# Binding an exposed strand of 7,8-dihydroneopterin aldolase

An exposed β-strand poses a twofold chemical problem: its backbone needs hydrogen-bond partners in register, while the surrounding side chains mix charge with hydrophobic surface. The site considered here, on 7,8-dihydroneopterin aldolase from Fusobacteriota, was approached with a 66-residue minibinder.

Target sequence: MQVKNIKAYGYHGALTEENILGQNFYADITLYKSLKKAGETDELDESISYVDVYYDVEGIIKNKKFKLIEALAEKIAQTLLEKYSIKKVKVKIRKPGAPINGNFDYVGVEITREAKDYESK

Starting binder: DEDRRLLDAYTVYIENRRGREQPARLLFSADAPLSEIRRELRARRRYYRRRARSFFIERSAPVLVR

Predicted structure:
């Protein structure tokens, strides 16, 4: 299941200006179903509402503040793995390049995490 | 082809204080200036210097994305 191009305004970033002025962030989410259930039924994937995932991710971007977009990605991954009891998630976060000093397309981060990555905490 | 972008990539390896290594791929669009790449890498070096058990960044092979 994929939820792509989730756009939300947030205040993440290592620069003080980013933390005060904010900017739009873009998230792409890939949810991976359990390997044992992947070939048996699609009903577990369909029981996960992409609209619920969209708003969960949007809310995290809007309401949290991290210095690094990796930390934002980790929070998103942990939240989705815990809420939806899924095996694995891929999170890609993009922020616009140099919104203050010049233009380039983006800086992004991509992580892949499993539920076990957060269980020994 | 605008559906494919070759991005500069760096792998960030962080061993948190619990000893778990959590790799992340940091991506820059091809038009990103070196000064901006260095700024982002410097921010991570500064952030993790006192927050991680170990930390390093390695340049990766460029990544194709759509």
């Amino acid at each position: 299941m994929q939820v792509k191009n989730i756009k939300a305004y947030g205040y993440h970033g290592a620069l003080t200006e980013e933390n005060i002025l904010g900017q739009n962030f873009y998230a792409d989410i890939t949810l991976y179903k359990s390997l044992k259930k992947a070939g048996e039924t699609d009903e577990l994937d369909e029981s996960i509402s992409y609209v619920d995932v969209y708003y969960d991710v949007e809310g995290i971007i809007k309401n949290k503040k991290f210095k690094l977009i990796e930390a934002l990605a980790e929070k998103i991954a942990q939240t989705l793995l815990e809420k939806y009891s899924i095996k694995k998630v891929k999170v890609k976060i993009r922020k616009p390049g140099a919104p203050i000093n010049g233009n380039f397309d983006y800086v992004g981060v991509e992580i892949t995490r499993e539920a076990k990555d957060y269980e020994s905490k | 082809d605008e559906d494919r972008r070759l991005l500069d990539a760096y792998t960030v390896y962080i061993e948190n204080r619990r000893g778990r290594e959590q790799p992340a791929r940091l991506l820059f669009s091809a038009d990103a200036p070196l000064s901006e790449i260095r700024r982002e890498l410097r921010a991570r070096r500064r952030y993790y210097r006192r927050r991680a058990r170990s930390f390093f960044i390695e340049r990766s092979a460029p990544v194709l994305v759509r």

All structures and outcomes described here were computed, and none was verified by measurement.

Initially, Arg25, Leu27 and Ser29 of the binder's second strand paired with the backbone of target Glu110, Gly108 and Tyr106. The binder's helix lay against target Leu15, Leu68 and Glu70. Each candidate was derived from, and compared with, the best design so far, termed the current lead. Residues belong to the binder unless assigned to the target.

## The helix and the central strand

With R44K and S54Y in place, the target was predicted to be engaged less well than by the starting design. Arg44, in the helix, had rested against target Leu68 and formed a salt bridge with target Glu70, whereas Ser54, in the third strand, made no stable contact. The candidate could not be placed reliably. Lysine keeps the charge but lacks the broad guanidinium group, which may have mattered.

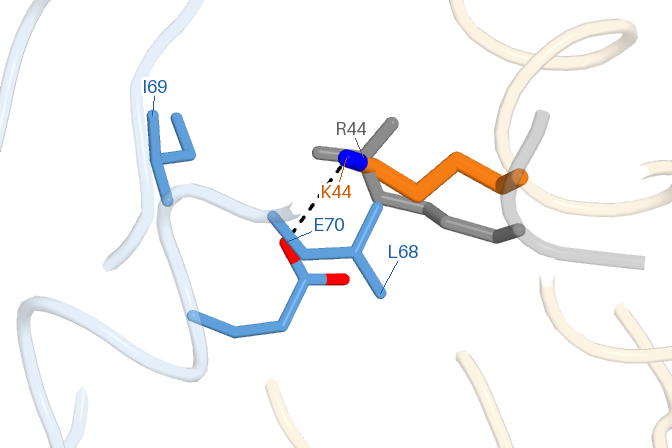
R44K beside target Leu68 and Glu70, with the old side chain gray, the new one orange and target residues blue. In every panel, a dashed line is a polar contact in that particular model; the text goes by what most predictions agree on, which may be fewer bonds.

For the R18Q, L27F and E40Q variant, predicted binding improved, and it became the current lead. Phe27 kept the backbone pairing with target Gly108 and spread onto target Lys92, Arg94, Tyr106 and Val109. Gln18, in a loop, lost contact with target Lys121, and helical Gln40 gave up a salt bridge to target Lys95. The ring's wider coverage plausibly outweighed these losses, although its effect was not isolated.

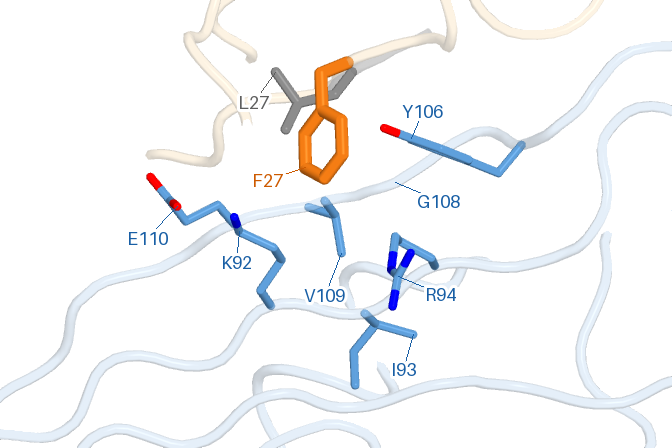
L27F among target Lys92, Arg94, Tyr106, Gly108 and Val109.

L7M, R20L and L26Y together were predicted to reduce affinity sharply. Leu7, in the first strand, had touched target Tyr106; in the second, Arg20 had bonded to the backbone of target Glu119 and Leu26 had met target Val107. No dependable complex emerged. Leucine's inability to form a side-chain hydrogen bond, or tyrosine's bulk, could have contributed.

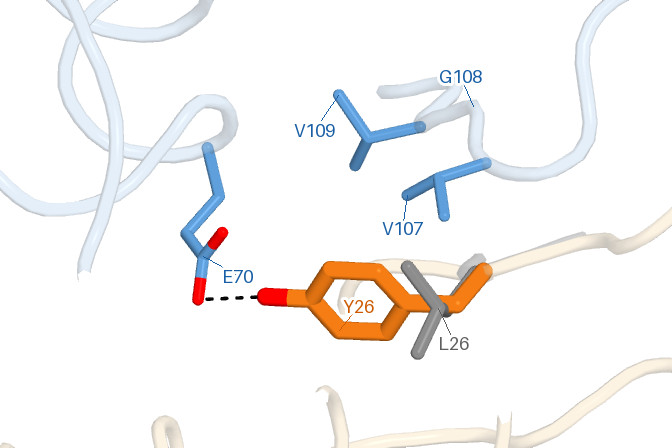
L26Y near target Glu70, Val107 and Val109.

Once R4G and R39A were introduced, the binder was expected to hold the target more loosely. Loop residue Arg4 had no lasting partner, and helical Arg39 only grazed target Leu15, so the contacts did not explain why this candidate lacked a well-defined position.

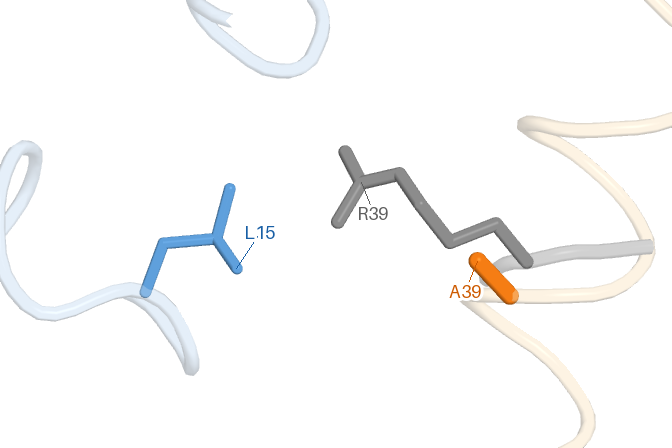
R39A beside target Leu15.

The prediction for R39L with Q40N was a loss of binding. Leu39 no longer reached target Leu15, and the shorter Asn40 brushed target Val107 but not Lys95. Leu26 also left target Val107, and Asp31 lost its bond to the backbone of target Asp105, suggesting that the helix substitutions disturbed neighbouring contacts.

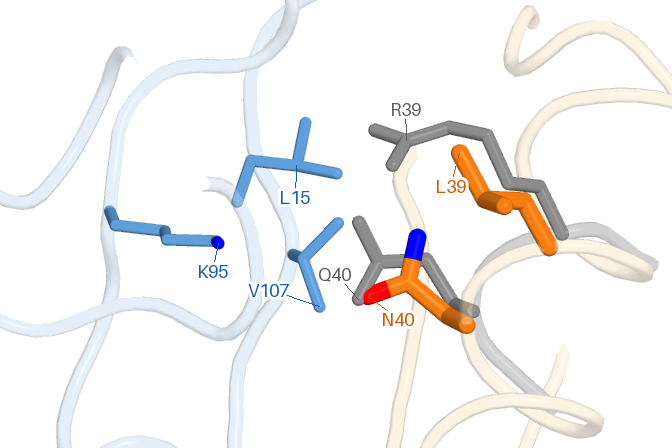
R39L and Q40N with target Leu15, Lys95 and Val107.

## Along the paired strand

Once R25Q and F28Y were made, the modelled interaction was severely undermined. Arg25 had paired with target Glu110 and Phe28 had lain against target Val107, but the candidate found no convincing arrangement. Removing a positive charge beside glutamate and bringing a hydroxyl toward valine were both possible costs.

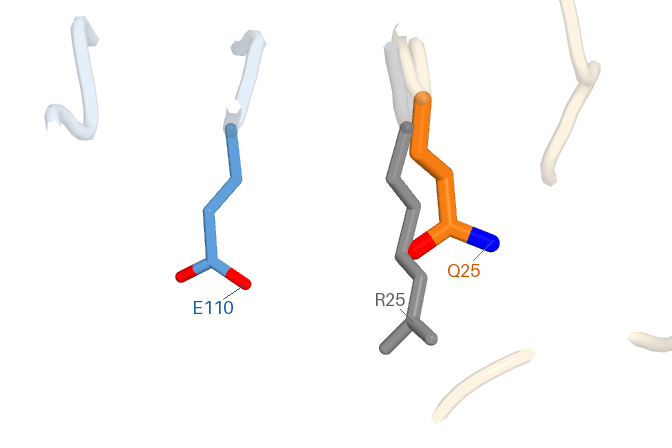
R25Q opposite target Glu110.

With P23R, F28P and A43E in place, predicted engagement was far poorer than for the current lead. The Pro23 backbone had bonded to target Arg113, Phe28 had covered target Val107, and helical Ala43 had no steady partner. The new contacts could not be assigned. Proline at 28 was a reasonable suspect, since it lacks an amide hydrogen and could distort the middle of the paired segment.

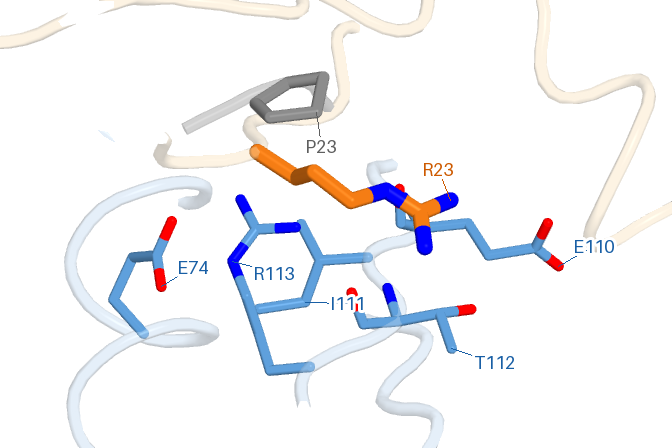
P23R, overlaid on the earlier pose, near target Glu74 and Arg113.

For the Q22E and L26I variant, computed binding deteriorated greatly. The Gln22 backbone had bonded to target Arg113, and Leu26 had touched target Val107. No reliable placement remained; the added carboxylate may have been repelled by target Glu74 and Asp117, or the β-branched isoleucine may have fitted poorly.

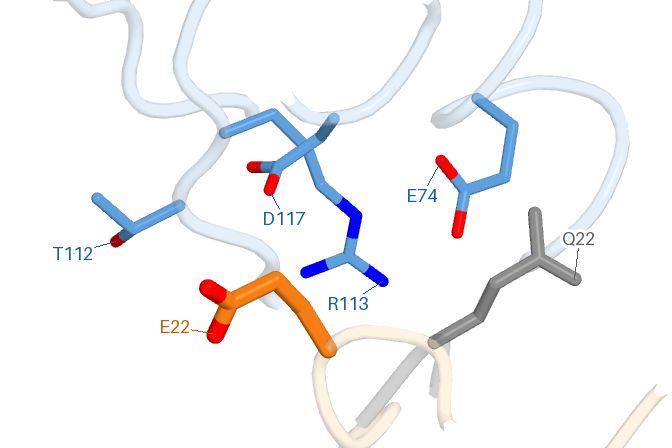
Q22E, overlaid on the earlier pose, near target Glu74, Arg113 and Asp117.

Q22L with A24I was predicted to enhance affinity, and both were carried forward. Leu22 retained the backbone bond and added packing against target Arg113 and Asp117. Where Ala24 had only skimmed the surface, Ile24 settled onto target Glu70, Val109 and Ile111. The aliphatic side chains probably filled vacant space, offsetting the lost contacts of Leu26 with target Val107 and Tyr48 with target Leu68.

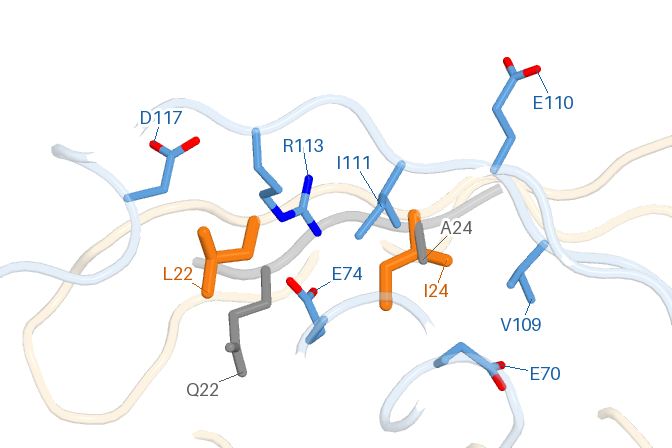
Q22L and A24I against target Glu70, Val109, Ile111, Arg113 and Asp117.

## The flanks of the strand pairing

With R44K and V65A, the binder was predicted to bind much more loosely. Arg44 had still engaged target Leu68 and Glu70, while Val65, in the fourth strand, scarcely reached target Tyr106. As with the earlier Lys44 candidate, no trustworthy complex resulted, which implicated the loss of arginine without isolating it.

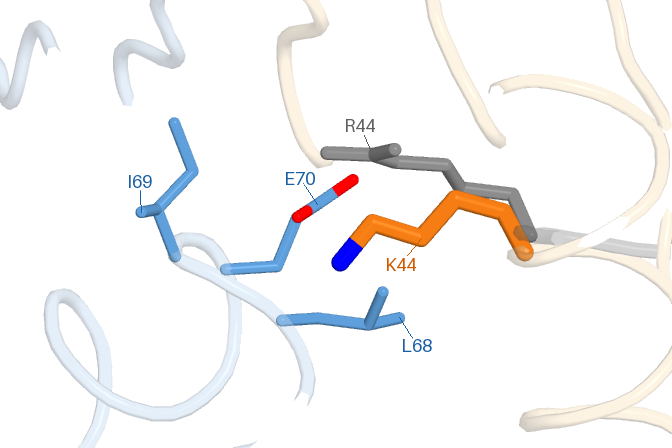
R44K, overlaid on the earlier pose, beside target Leu68 and Glu70.

The prediction for R20N with P23Q was a gain, making this candidate the current lead. Arg20 had bonded to the backbone of target Lys116; Asn20 instead bonded to the backbone of target Asp117 and Glu119, and also to target Lys121. Gln18 gained a backbone pairing with that lysine. Gln23 preserved its position's backbone bond to target Arg113, although Leu22 lost its own. A short amide seemed to suit the target's C-terminal backbone.

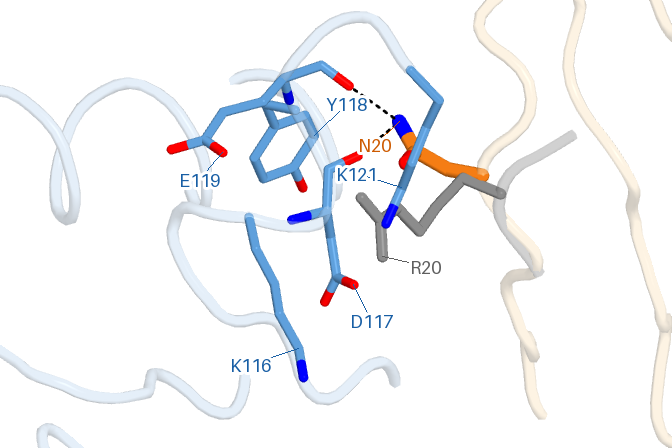
R20N among target Lys116, Asp117, Glu119 and Lys121.

Once F28L and A32M were made, the computed interaction was strengthened, and both were retained. Leu28 met target Val107 as phenylalanine had, while loop residue 32 exchanged target Phe104 for Asp105. Arg5 gained contact with target Tyr106, but Asn20 lost its bond to target Lys121 and Ser29 its hold on target Asp105. This mixed exchange did not clearly explain the gain.

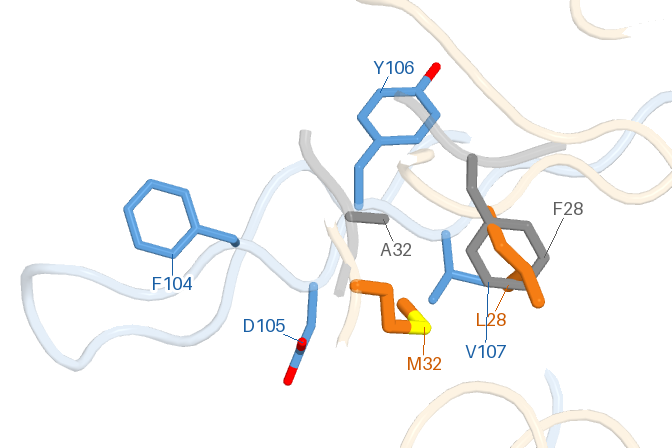
F28L and A32M with target Phe104, Asp105, Tyr106 and Val107.

## The surface around target Gly108

With G19E and F27L in place, the target was predicted to be engaged far less well. The Gly19 backbone had bonded to target Lys121, and Phe27 had covered target Gly108. The candidate had no well-supported position. Glutamate may have resisted a conformation open to glycine, and leucine may have covered the strand less fully.

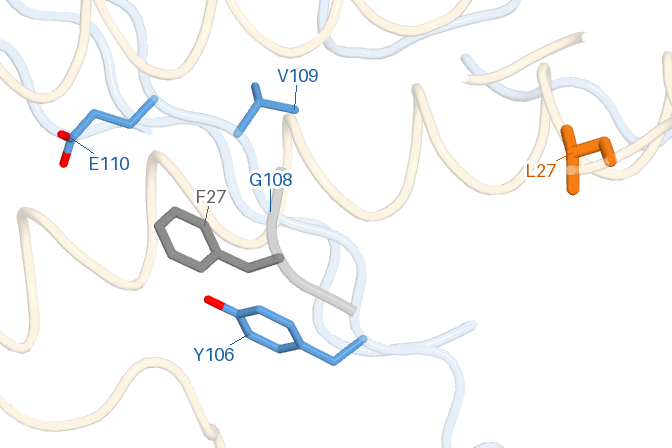
F27L, overlaid on the earlier pose, near target Tyr106, Gly108 and Glu110.

For the N20R, F27W and Y48F variant, predicted binding fell steeply. Arg20 lay against target Lys116 and Asp117 without asparagine's hydrogen bonds, and helical Phe48 lost tyrosine's marginal contact with target Glu70. Trp27 kept the pairing and extended onto target Val109 and Glu110, so wider local contact did not ensure a better design.

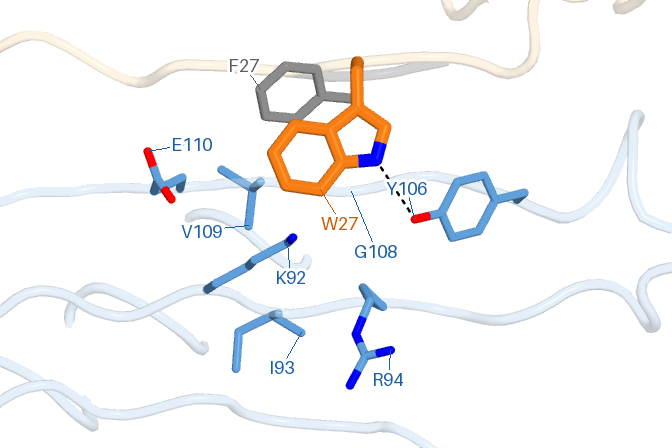
F27W with target Lys92, Arg94, Gly108, Val109 and Glu110.

F27W and Y48F, with Asn20 left intact, were predicted to reduce affinity greatly. No credible complex was obtained, and the pair evidently sufficed for a large loss. Because Tyr48 had only grazed target Glu70, whereas Phe27 sat centrally on target Gly108, the bulky indole seemed the likelier cause.

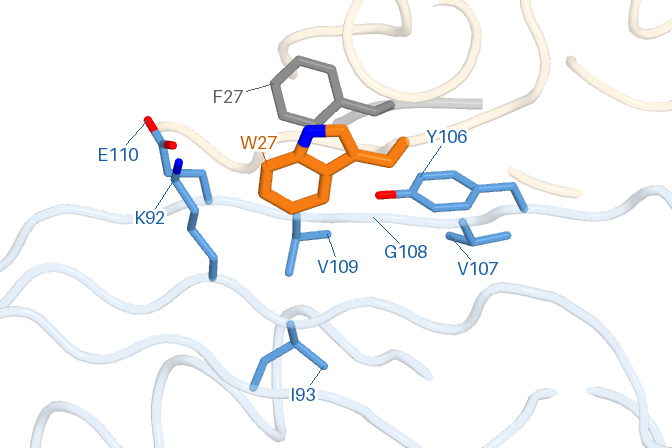
F27W, overlaid on the earlier pose, near target Tyr106, Gly108 and Val109.

Once Q23P, F27W and S54G were introduced, the binder was expected to bind far more loosely. Pro23 kept the backbone bond to target Arg113, Gly54 made no stable contact, and Trp27 again reached target Val109 and Glu110. However, Arg5 left target Tyr106 and Asn20 left target Asp117. Tryptophan may have displaced the binder, although it was never tested alone.

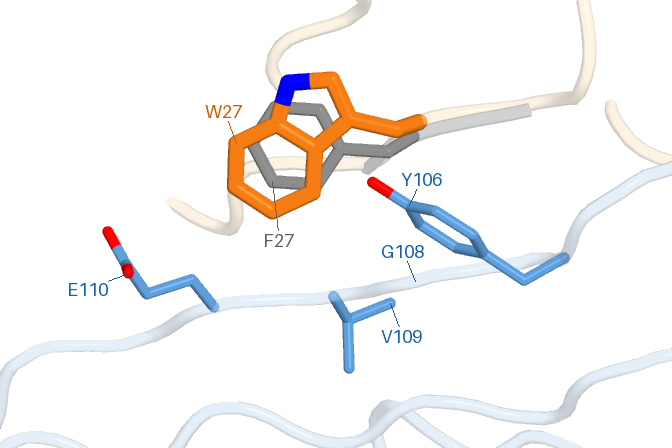
F27W against target Tyr106, Gly108, Val109 and Glu110.

## The interface as a whole

The best design was the lead established by F28L and A32M, which also carried R18Q, R20N, Q22L, P23Q, A24I, L27F and E40Q. It was predicted to bind far better than the starting design, with a confidently modelled interface.

Final binder: DEDRRLLDAYTVYIENRQGNELQIRLFLSADMPLSEIRRQLRARRRYYRRRARSFFIERSAPVLVR

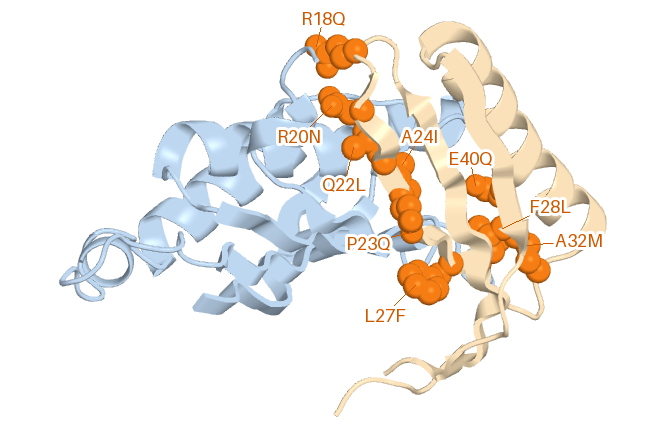
The final complex, with the target pale blue, the binder pale orange and side chains differing from the start as orange spheres.

The predictions favored a strand paired through positions 25, 27 and 29 with target Glu110, Gly108 and Tyr106. Its preferred side chains, inferred from grouped substitutions, were phenylalanine at 27 over the target's glycine, aliphatic residues at 22, 24 and 28, arginine at 25 beside target Glu110, and a short hydrogen-bonding amide at 20. In the helix, they favored retaining Arg44 against target Leu68 and Glu70, and Arg39 near target Leu15. They disfavored combinations placing tryptophan at 27 or returning it to leucine, as well as those with lysine at 44, glutamate at 19 or 22, tyrosine or proline at 28, or tyrosine or isoleucine at 26.